# Shaping an antibody interface against a Turicimonas thiol:disulfide interchange protein

The starting design was an antibody Fv directed at a thiol:disulfide interchange protein from Turicimonas.

Starting design: VH: QVQLQESGPGLVKPSETLSLTCTVSGFSINIQSWHWVRQAPGKGLEWLGVIGPEGTTTYNTPFTSRLTISVDTSKNQFSLKLSSVTAADTAVYYCARGLVFKPKHWGQGTLVTVSS VL: EIVLTQSPDFQSVTPKEKVTITCRASQSGLGSLHWYQQKPDQSPKLLIKHTSTLESGIPSRFSGSGSGTDFTLTINSLEAEDAATYYCQQSRFWRLTFGQGTKLEIK

Target: MFIFNETQWPLEDAIKIVKGNGSAKIAVFEDPNCRFYQRYDRETLSKINNVTIYVFLVPFLSEDSMVKACSIWNSVDRAKAFNAWMVEGVEPTANPTERAEMVMKRNIDLMERVGIQSVPATFVADGRGPFGGMHASSLMHKMIHL

A model of the two together, with the target as the first chain:
Amino acid sequence: MFIFNETQWPLEDAIKIVKGNGSAKIAVFEDPNCRFYQRYDRETLSKINNVTIYVFLVPFLSEDSMVKACSIWNSVDRAKAFNAWMVEGVEPTANPTERAEMVMKRNIDLMERVGIQSVPATFVADGRGPFGGMHASSLMHKMIHL
Amino acid sequence: QVQLQESGPGLVKPSETLSLTCTVSGFSINIQSWHWVRQAPGKGLEWLGVIGPEGTTTYNTPFTSRLTISVDTSKNQFSLKLSSVTAADTAVYYCARGLVFKPKHWGQGTLVTVSS
Amino acid sequence: EIVLTQSPDFQSVTPKEKVTITCRASQSGLGSLHWYQQKPDQSPKLLIKHTSTLESGIPSRFSGSGSGTDFTLTINSLEAEDAATYYCQQSRFWRLTFGQGTKLEIK
């Protein structure tokens, strides 16, 4: 089984979101049309701090997922575009490109390799995962206990 | 092991609807997509369309007006309906499962002949 | 729409020979391409994914390469069991395209 860890993360293919000093690291896999992201953000991600979140967009749910993912990826501020779409429903406006599509295909292949069966999915820096939804206290414990 | 089995009538009359079912058994991953591909006798592979795990479809452009792909997750089945068939629709029809951009596990195929 | 053009359409080959099949895409920048083998009266089998990665269980005599619009499948020492039709396949978003096929026959 592939063990996903910080030293082998393909960080060039992820959206980087820094909270606080960013010292802890997690990876999150997400489809732009996942209906559960707002709850995951509200109950877990908004409550953790001092973390760098690497978001790997994996647009496998629909063709629109690919359009959204590529548009977010091509945005000037990817983190802002991602949060605006996922939380507030603000349409990303950058044009999709074949280069962005290649990134998304690499991410989908990575999703299969690491054994993800649904999104959102989270890995911690030592490679433990995939974890589905969980309370922030549980995620903080996993982030600290490396 | 994922196993796929196509079923349906082997003979369909011109102008009628071709209807096939693919039954899936074995390992199931909810990130997988289901493809239909056909092959006319002596010819190459022609991709018809794909349906994703939540039921969203994409069809090959020539078939958009005639093709419907659907899934019944309670029965581990997906289906193909192709309306208004002609002799040109005679082919071996394959169902296949994989990621949305590369089919991997293929059924054995079923020949459908369109003839009076 | 993306068109994949394979070459040759047909080739008669001798065991132990090195065989090269090409696939040319009508557009550049697609990233990666997949190869399938179809033996007579069988369903297609995925051989090579993402241009050059062998699928599990595929013999090492098969290899793939290429970039841009030009891709190649190579069989380094042909075996009799390799007599089959070979297809390249790529996608643009969720829309897939197969090449027209290359048939290899022994002798």

Binder residues carry H: (heavy chain) or L: (light chain), target residues have no prefix, and numbering is sequential along each chain. All structures were modeled, so every binding effect is a prediction rather than a measurement.

CDR-H2 lay against the target loop from Phe60 to Ser62, while CDR-H3 met the helical residues Ile108, Asp109 and Glu112. CDR-L3 touched Met66 and Pro96 and paired its arginines with Glu63, Glu98 and Glu101. This was the first working design, the best so far, on which variants were built.

## 1. H:p.Thr56Val and L:p.Phe93His

H:Thr56 touched Ser62, while L:Phe93 rested against Met66, Pro96 and Glu101, hydrogen-bonding to the last through its backbone. Predicted binding was much weaker after the swaps. The variant could not be placed reliably, leaving no contacts to explain the loss.

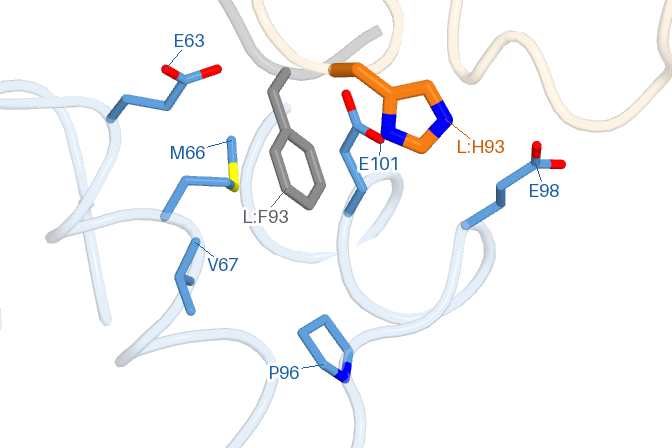
L:p.Phe93His overlaid on the earlier pose, with the old side chain gray, the new one orange and target residues, including Met66, Pro96 and Glu101, blue. The close-ups each come from a single predicted structure, whose polar contacts are dashed; the discussion ignores those that don't recur across predictions.

## 2. L:p.Leu30Asn, L:p.Phe93Asn and L:p.Trp94Phe

L:Leu30 grazed Glu98, L:Phe93 lay against Met66, Pro96 and Glu101, and L:Trp94 met Glu63. These swaps were expected to hurt badly. Again no dependable pose emerged, possibly because a nonpolar ring had given way to a small amide at L:93.

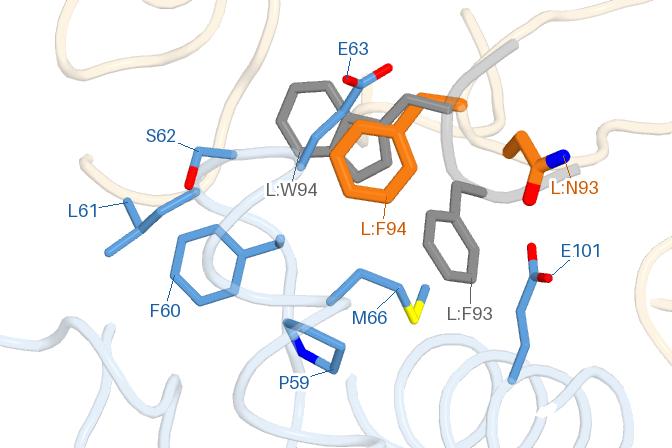
L:p.Trp94Phe and L:p.Phe93Asn near Glu63, Met66 and Glu101.

## 3. H:p.Leu99Arg and L:p.Phe93Tyr

H:Leu99 contacted Ile108 and Glu112, and L:Phe93 occupied its patch by Pro96. The pair was predicted to be severely damaging. No trustworthy placement was found, and the starting design remained in use. All three variants had replaced L:Phe93, suggesting, without isolating, a sensitive position.

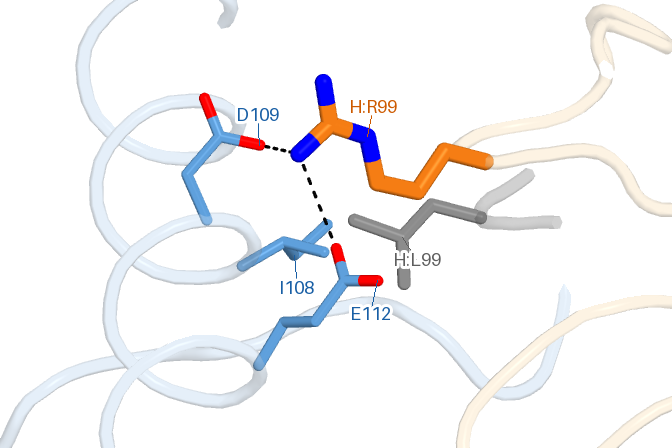
H:p.Leu99Arg beside Ile108, Asp109 and Glu112.

## 4. H:p.Gly52Trp and H:p.Lys102Arg

H:Gly52 had no lasting target contact, and H:Lys102 formed salt bridges with Asp109 and Glu112. This variant was expected to be a much stronger binder and became the working design.

H:Trp52 covered Phe60 through Glu63, while H:Arg102 kept only the Asp109 bridge. Nearby, H:Glu54 gained a backbone-to-backbone hydrogen bond with Leu61, and H:Thr58 bonded to Glu63. The broad indole plausibly filled empty space against the loop, although neither swap was tested alone.

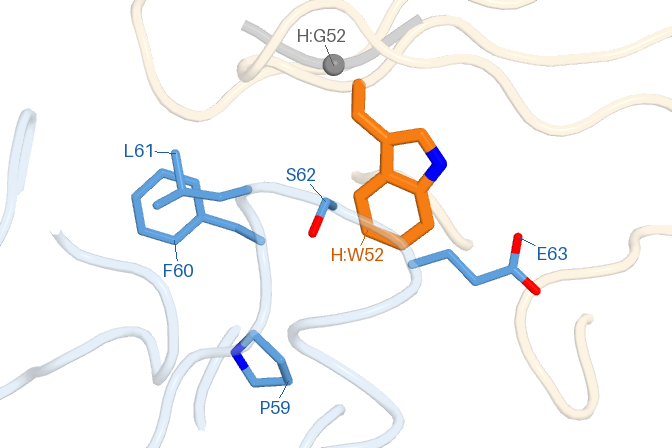
H:p.Gly52Trp beside the target stretch from Pro59 to Glu63.

## 5. H:p.Trp52Met and H:p.Pro53Gln

H:Trp52 spanned Phe60 through Glu63, and H:Pro53 touched Phe60 and Leu61. Replacing both was computed to be highly unfavorable. Methionine reached only Leu61 and Ser62, glutamine only Phe60, and the recently gained hydrogen bonds disappeared. Flexible chains probably supported the loop less well than rigid rings.

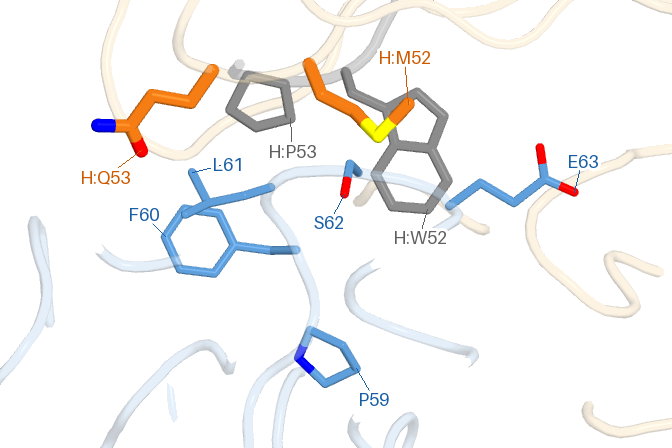
H:p.Trp52Met and H:p.Pro53Gln with Phe60, Leu61 and Ser62.

## 6. H:p.Asn30Leu and L:p.Leu30Asp

H:Asn30 skimmed Phe60, Gln117 and Ser118, while L:Leu30 brushed Met102 and Lys105. Predicted binding was essentially unchanged, and the swaps were not kept. H:Leu30 met Gln117. L:Asp30 touched Glu98 and Met102 and formed a salt bridge with Lys105, but repulsion from nearby Glu101 may have offset these gains.

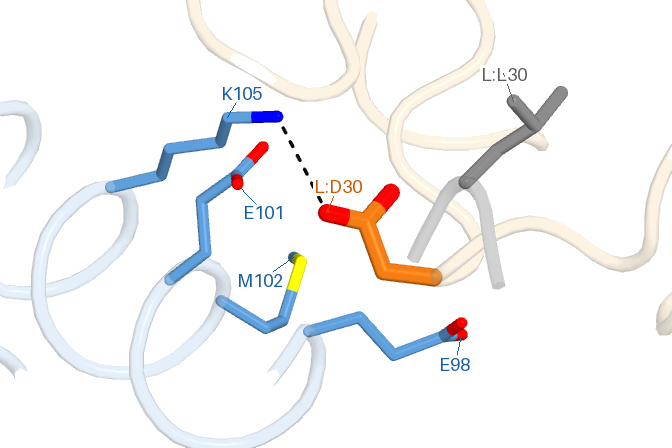
L:p.Leu30Asp among Glu98, Glu101, Met102 and Lys105.

## 7. H:p.Ile29His and L:p.Ser32Asp

Both original residues made only glancing contacts, H:Ile29 with Gln117 and L:Ser32 with Met102 and Lys105. The swaps were expected to help, and both entered the working design.

H:His29 made no stable contact, L:Asp32 settled against Met102, and the L:Trp94 backbone gained a hydrogen bond to Glu101. An acid near Lys105 may have been useful, though the two swaps' contributions were not separated.

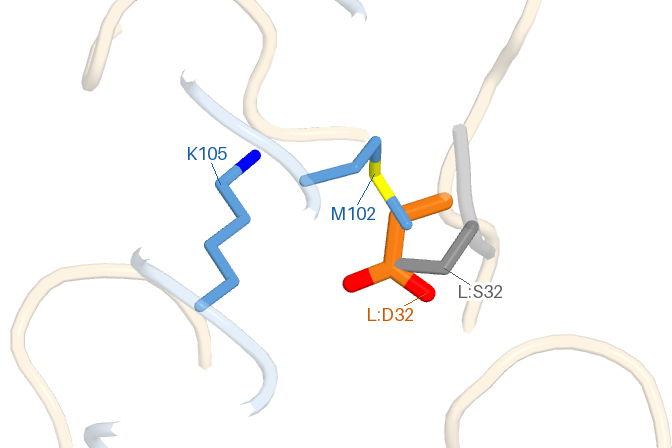
L:p.Ser32Asp beside Met102 and Lys105.

## 8. H:p.Arg102Val and L:p.Arg95Asn

H:Arg102 formed a salt bridge with Asp109, as L:Arg95 did with Glu63. The variant was expected to be a far weaker binder. Neither replacement held a target contact. Removing two positive charges from an acidic interface was the likely cost, perhaps unequally shared.

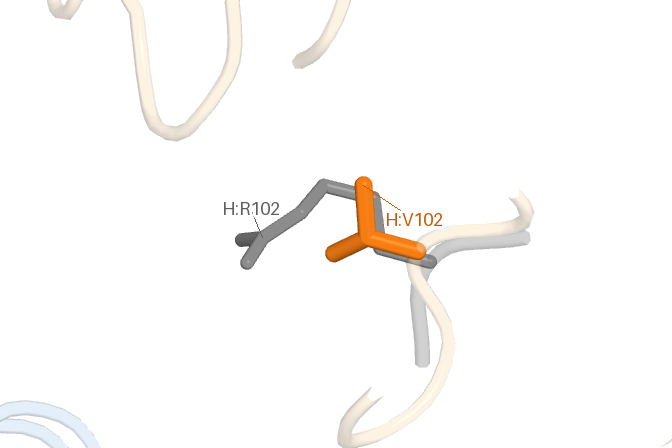
H:p.Arg102Val, with the old binder overlaid on the new pose and no target residue close enough to draw.

## 9. H:p.Glu54Asp, H:p.Phe101Tyr and L:p.Ser91Tyr

H:Glu54 contacted Leu61 and Ser62, H:Phe101 lay across Lys105, Ile108 and Asp109, and L:Ser91 hydrogen-bonded to Lys105. Together the swaps were computed to be unfavorable.

H:Asp54 preserved the loop contacts, H:Tyr101 added hydrogen bonds to Lys105 and Asp109, and L:Tyr91 leaned on Lys105. However, L:Trp94 lost its Glu101 bond and L:Arg95 its Glu63 bridge. Burying a hydroxyl means stripping away water, a cost the new bonds may not have repaid.

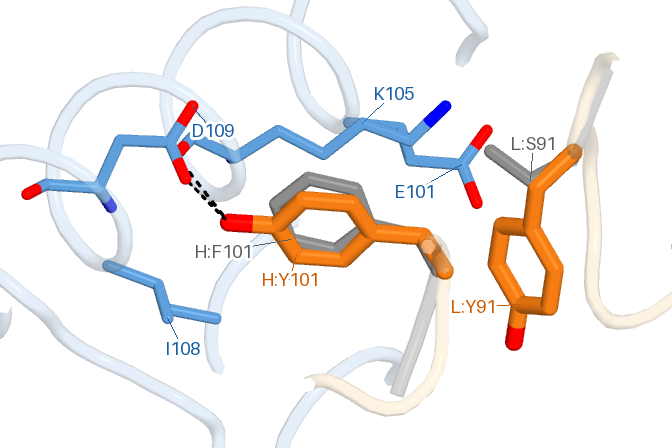
H:p.Phe101Tyr and L:p.Ser91Tyr with Glu101, Lys105, Ile108 and Asp109.

## 10. H:p.Trp52Tyr, H:p.Glu54Gly and L:p.Gly29Val

H:Trp52 covered Phe60 through Glu63, H:Glu54 touched Leu61 and Ser62, and L:Gly29 had no regular partner. Predicted binding became much weaker.

H:Tyr52 missed Phe60, H:Gly54 retained only the backbone bond to Leu61, and L:Val29 gained no contact. Glycine may have loosened CDR-H2 as well as removing packing, but the other swaps could not be cleared.

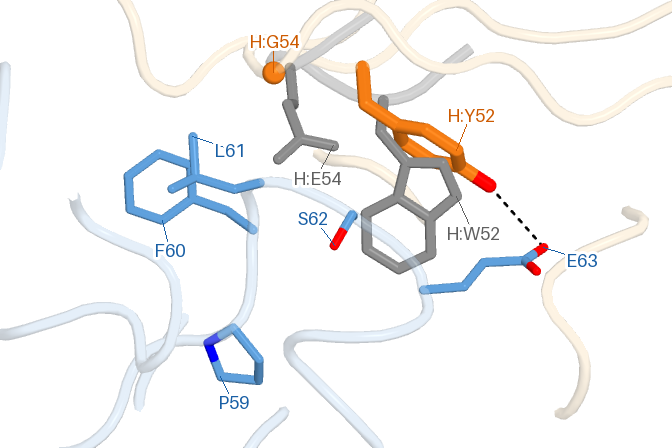
H:p.Trp52Tyr and H:p.Glu54Gly along the target stretch from Pro59 to Glu63.

## 11. H:p.Trp52Phe and L:p.Trp94Phe

H:Trp52 still spanned Phe60 through Glu63, while L:Trp94 touched Met66 and Val67 and hydrogen-bonded to Glu63 and Glu101. The swaps were predicted to be tolerated, without clear gain, so the working design stood.

H:Phe52 contacted Leu61 through Glu63, and L:Phe94 kept Glu63 and Met66. Smaller aromatic rings apparently sufficed, suggesting that losing Phe60 did not alone explain variant 10.

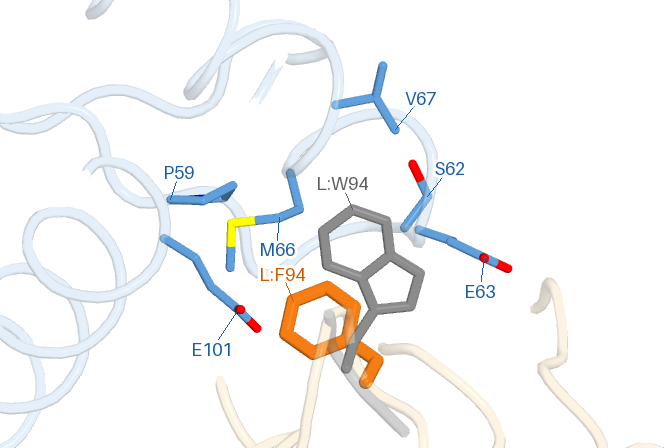
L:p.Trp94Phe near Glu63, Met66, Val67 and Glu101.

## 12. H:p.Glu54Asp, L:p.Ser91Tyr and L:p.Trp94Phe

H:Glu54 met Leu61 and Ser62, L:Ser91 bonded to Lys105, and L:Trp94 contacted Glu63, Met66, Val67 and Glu101. This combination was predicted to be advantageous and became the working design.

H:Asp54 held the loop contacts, L:Tyr91 lay against Lys105 with its backbone bond intact, and L:Phe94 covered Glu63, Met66 and Val67. L:Phe93 now reached Cys70, and better packing may have outweighed the lost L:Arg95 salt bridge. Variant 9 shared two of these swaps, so the difference lay in retaining H:Phe101, introducing L:Phe94, or both.

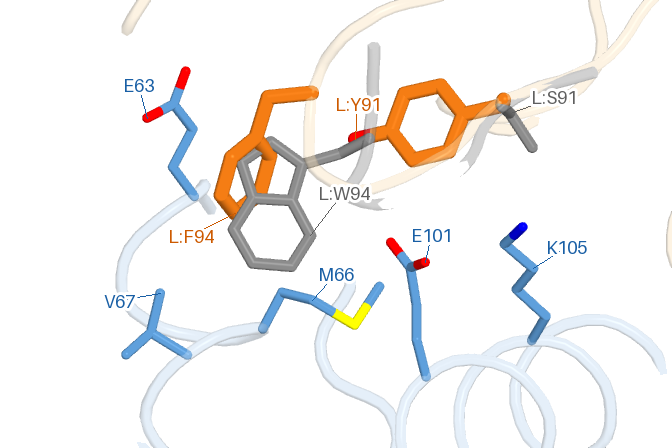
L:p.Trp94Phe and L:p.Ser91Tyr with Glu63, Met66, Val67 and Lys105.

## 13. H:p.Asp54Ile and L:p.Phe93Val

H:Asp54 contacted Leu61 and Ser62, while L:Phe93 nestled among Cys70, Pro96, Thr97, Glu98 and Glu101. The swaps were expected to hurt greatly. H:Ile54 preserved the loop contacts, but L:Val93 scarcely reached Glu98 and Glu101, making the missing ring the likelier cause.

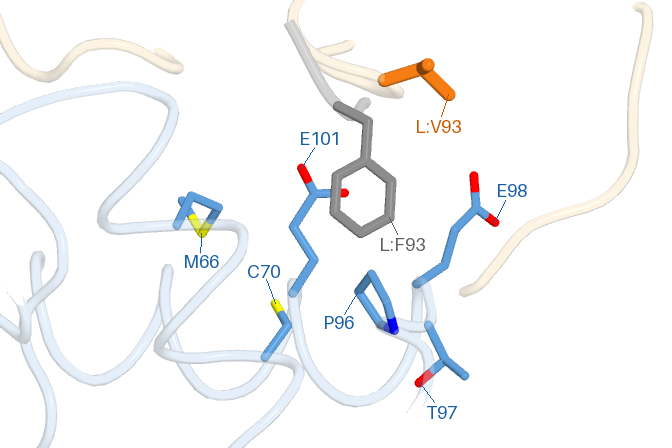
L:p.Phe93Val with Cys70, Pro96, Glu98 and Glu101.

## 14. H:p.Thr57Arg, L:p.Phe93Trp and L:p.Phe94Asn

H:Thr57 grazed Glu63, L:Phe93 sat by Cys70 and Pro96, and L:Phe94 covered Glu63, Met66 and Val67. Predicted binding was weaker, and the swaps were dropped.

H:Arg57 found no lasting partner, and L:Trp93 retained most of the old contacts. L:Asn94 hydrogen-bonded to Glu63 but left Met66 and Val67, a loss of nonpolar packing that probably contributed.

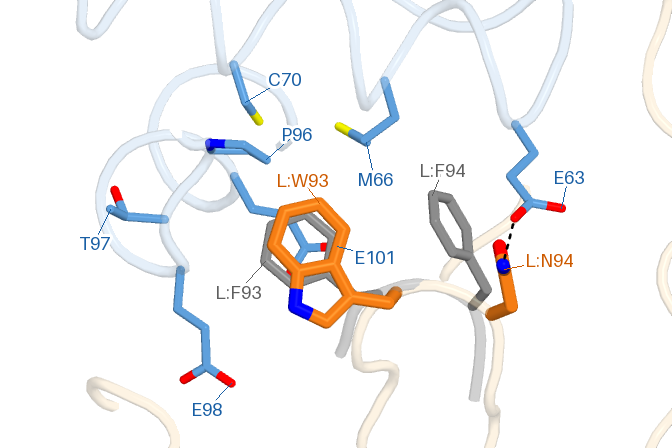
L:p.Phe93Trp and L:p.Phe94Asn near Glu63, Met66, Cys70 and Pro96.

## What the target wants

Variant 12 was the best overall and was expected to be a much stronger binder than the start. It carried H:p.Ile29His, H:p.Gly52Trp, H:p.Glu54Asp, H:p.Lys102Arg, L:p.Ser32Asp, L:p.Ser91Tyr and L:p.Trp94Phe.

Final design: VH: QVQLQESGPGLVKPSETLSLTCTVSGFSHNIQSWHWVRQAPGKGLEWLGVIWPDGTTTYNTPFTSRLTISVDTSKNQFSLKLSSVTAADTAVYYCARGLVFRPKHWGQGTLVTVSS VL: EIVLTQSPDFQSVTPKEKVTITCRASQSGLGDLHWYQQKPDQSPKLLIKHTSTLESGIPSRFSGSGSGTDFTLTINSLEAEDAATYYCQQYRFFRLTFGQGTKLEIK

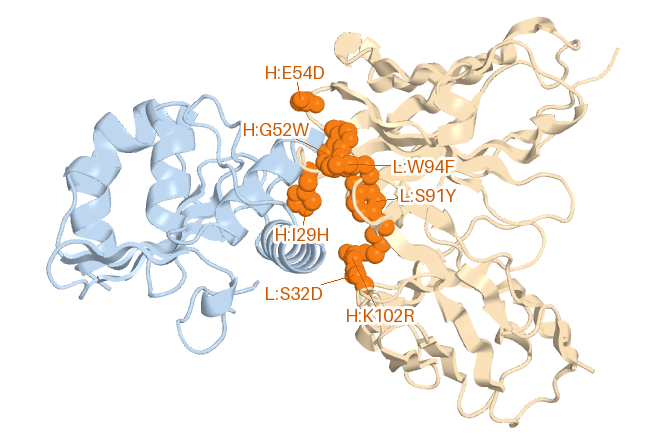
The final complex, with the target pale blue, the binder pale orange and side chains differing from the start as orange spheres.

The predictions favored aromatic packing: tryptophan or phenylalanine at H:52 against the Leu61 loop, phenylalanine at L:93 by Cys70 and Pro96, and a ring at L:94 over Met66. The best design also placed H:Phe101 and L:Tyr91 against Lys105. Polar links completed the interface, with salt bridges from H:Arg102 to Asp109, L:Asp32 to Lys105 and L:Arg92 to Glu98, and a backbone bond from H:Asp54 to Leu61.

The predictions disfavored variants that replaced L:Phe93, put flexible residues at H:52 and H:53 or glycine at H:54, or removed both H:Arg102 and L:Arg95. Added hydrogen bonds did not guarantee a gain. Because every variant combined swaps, each single-position preference remains an inference.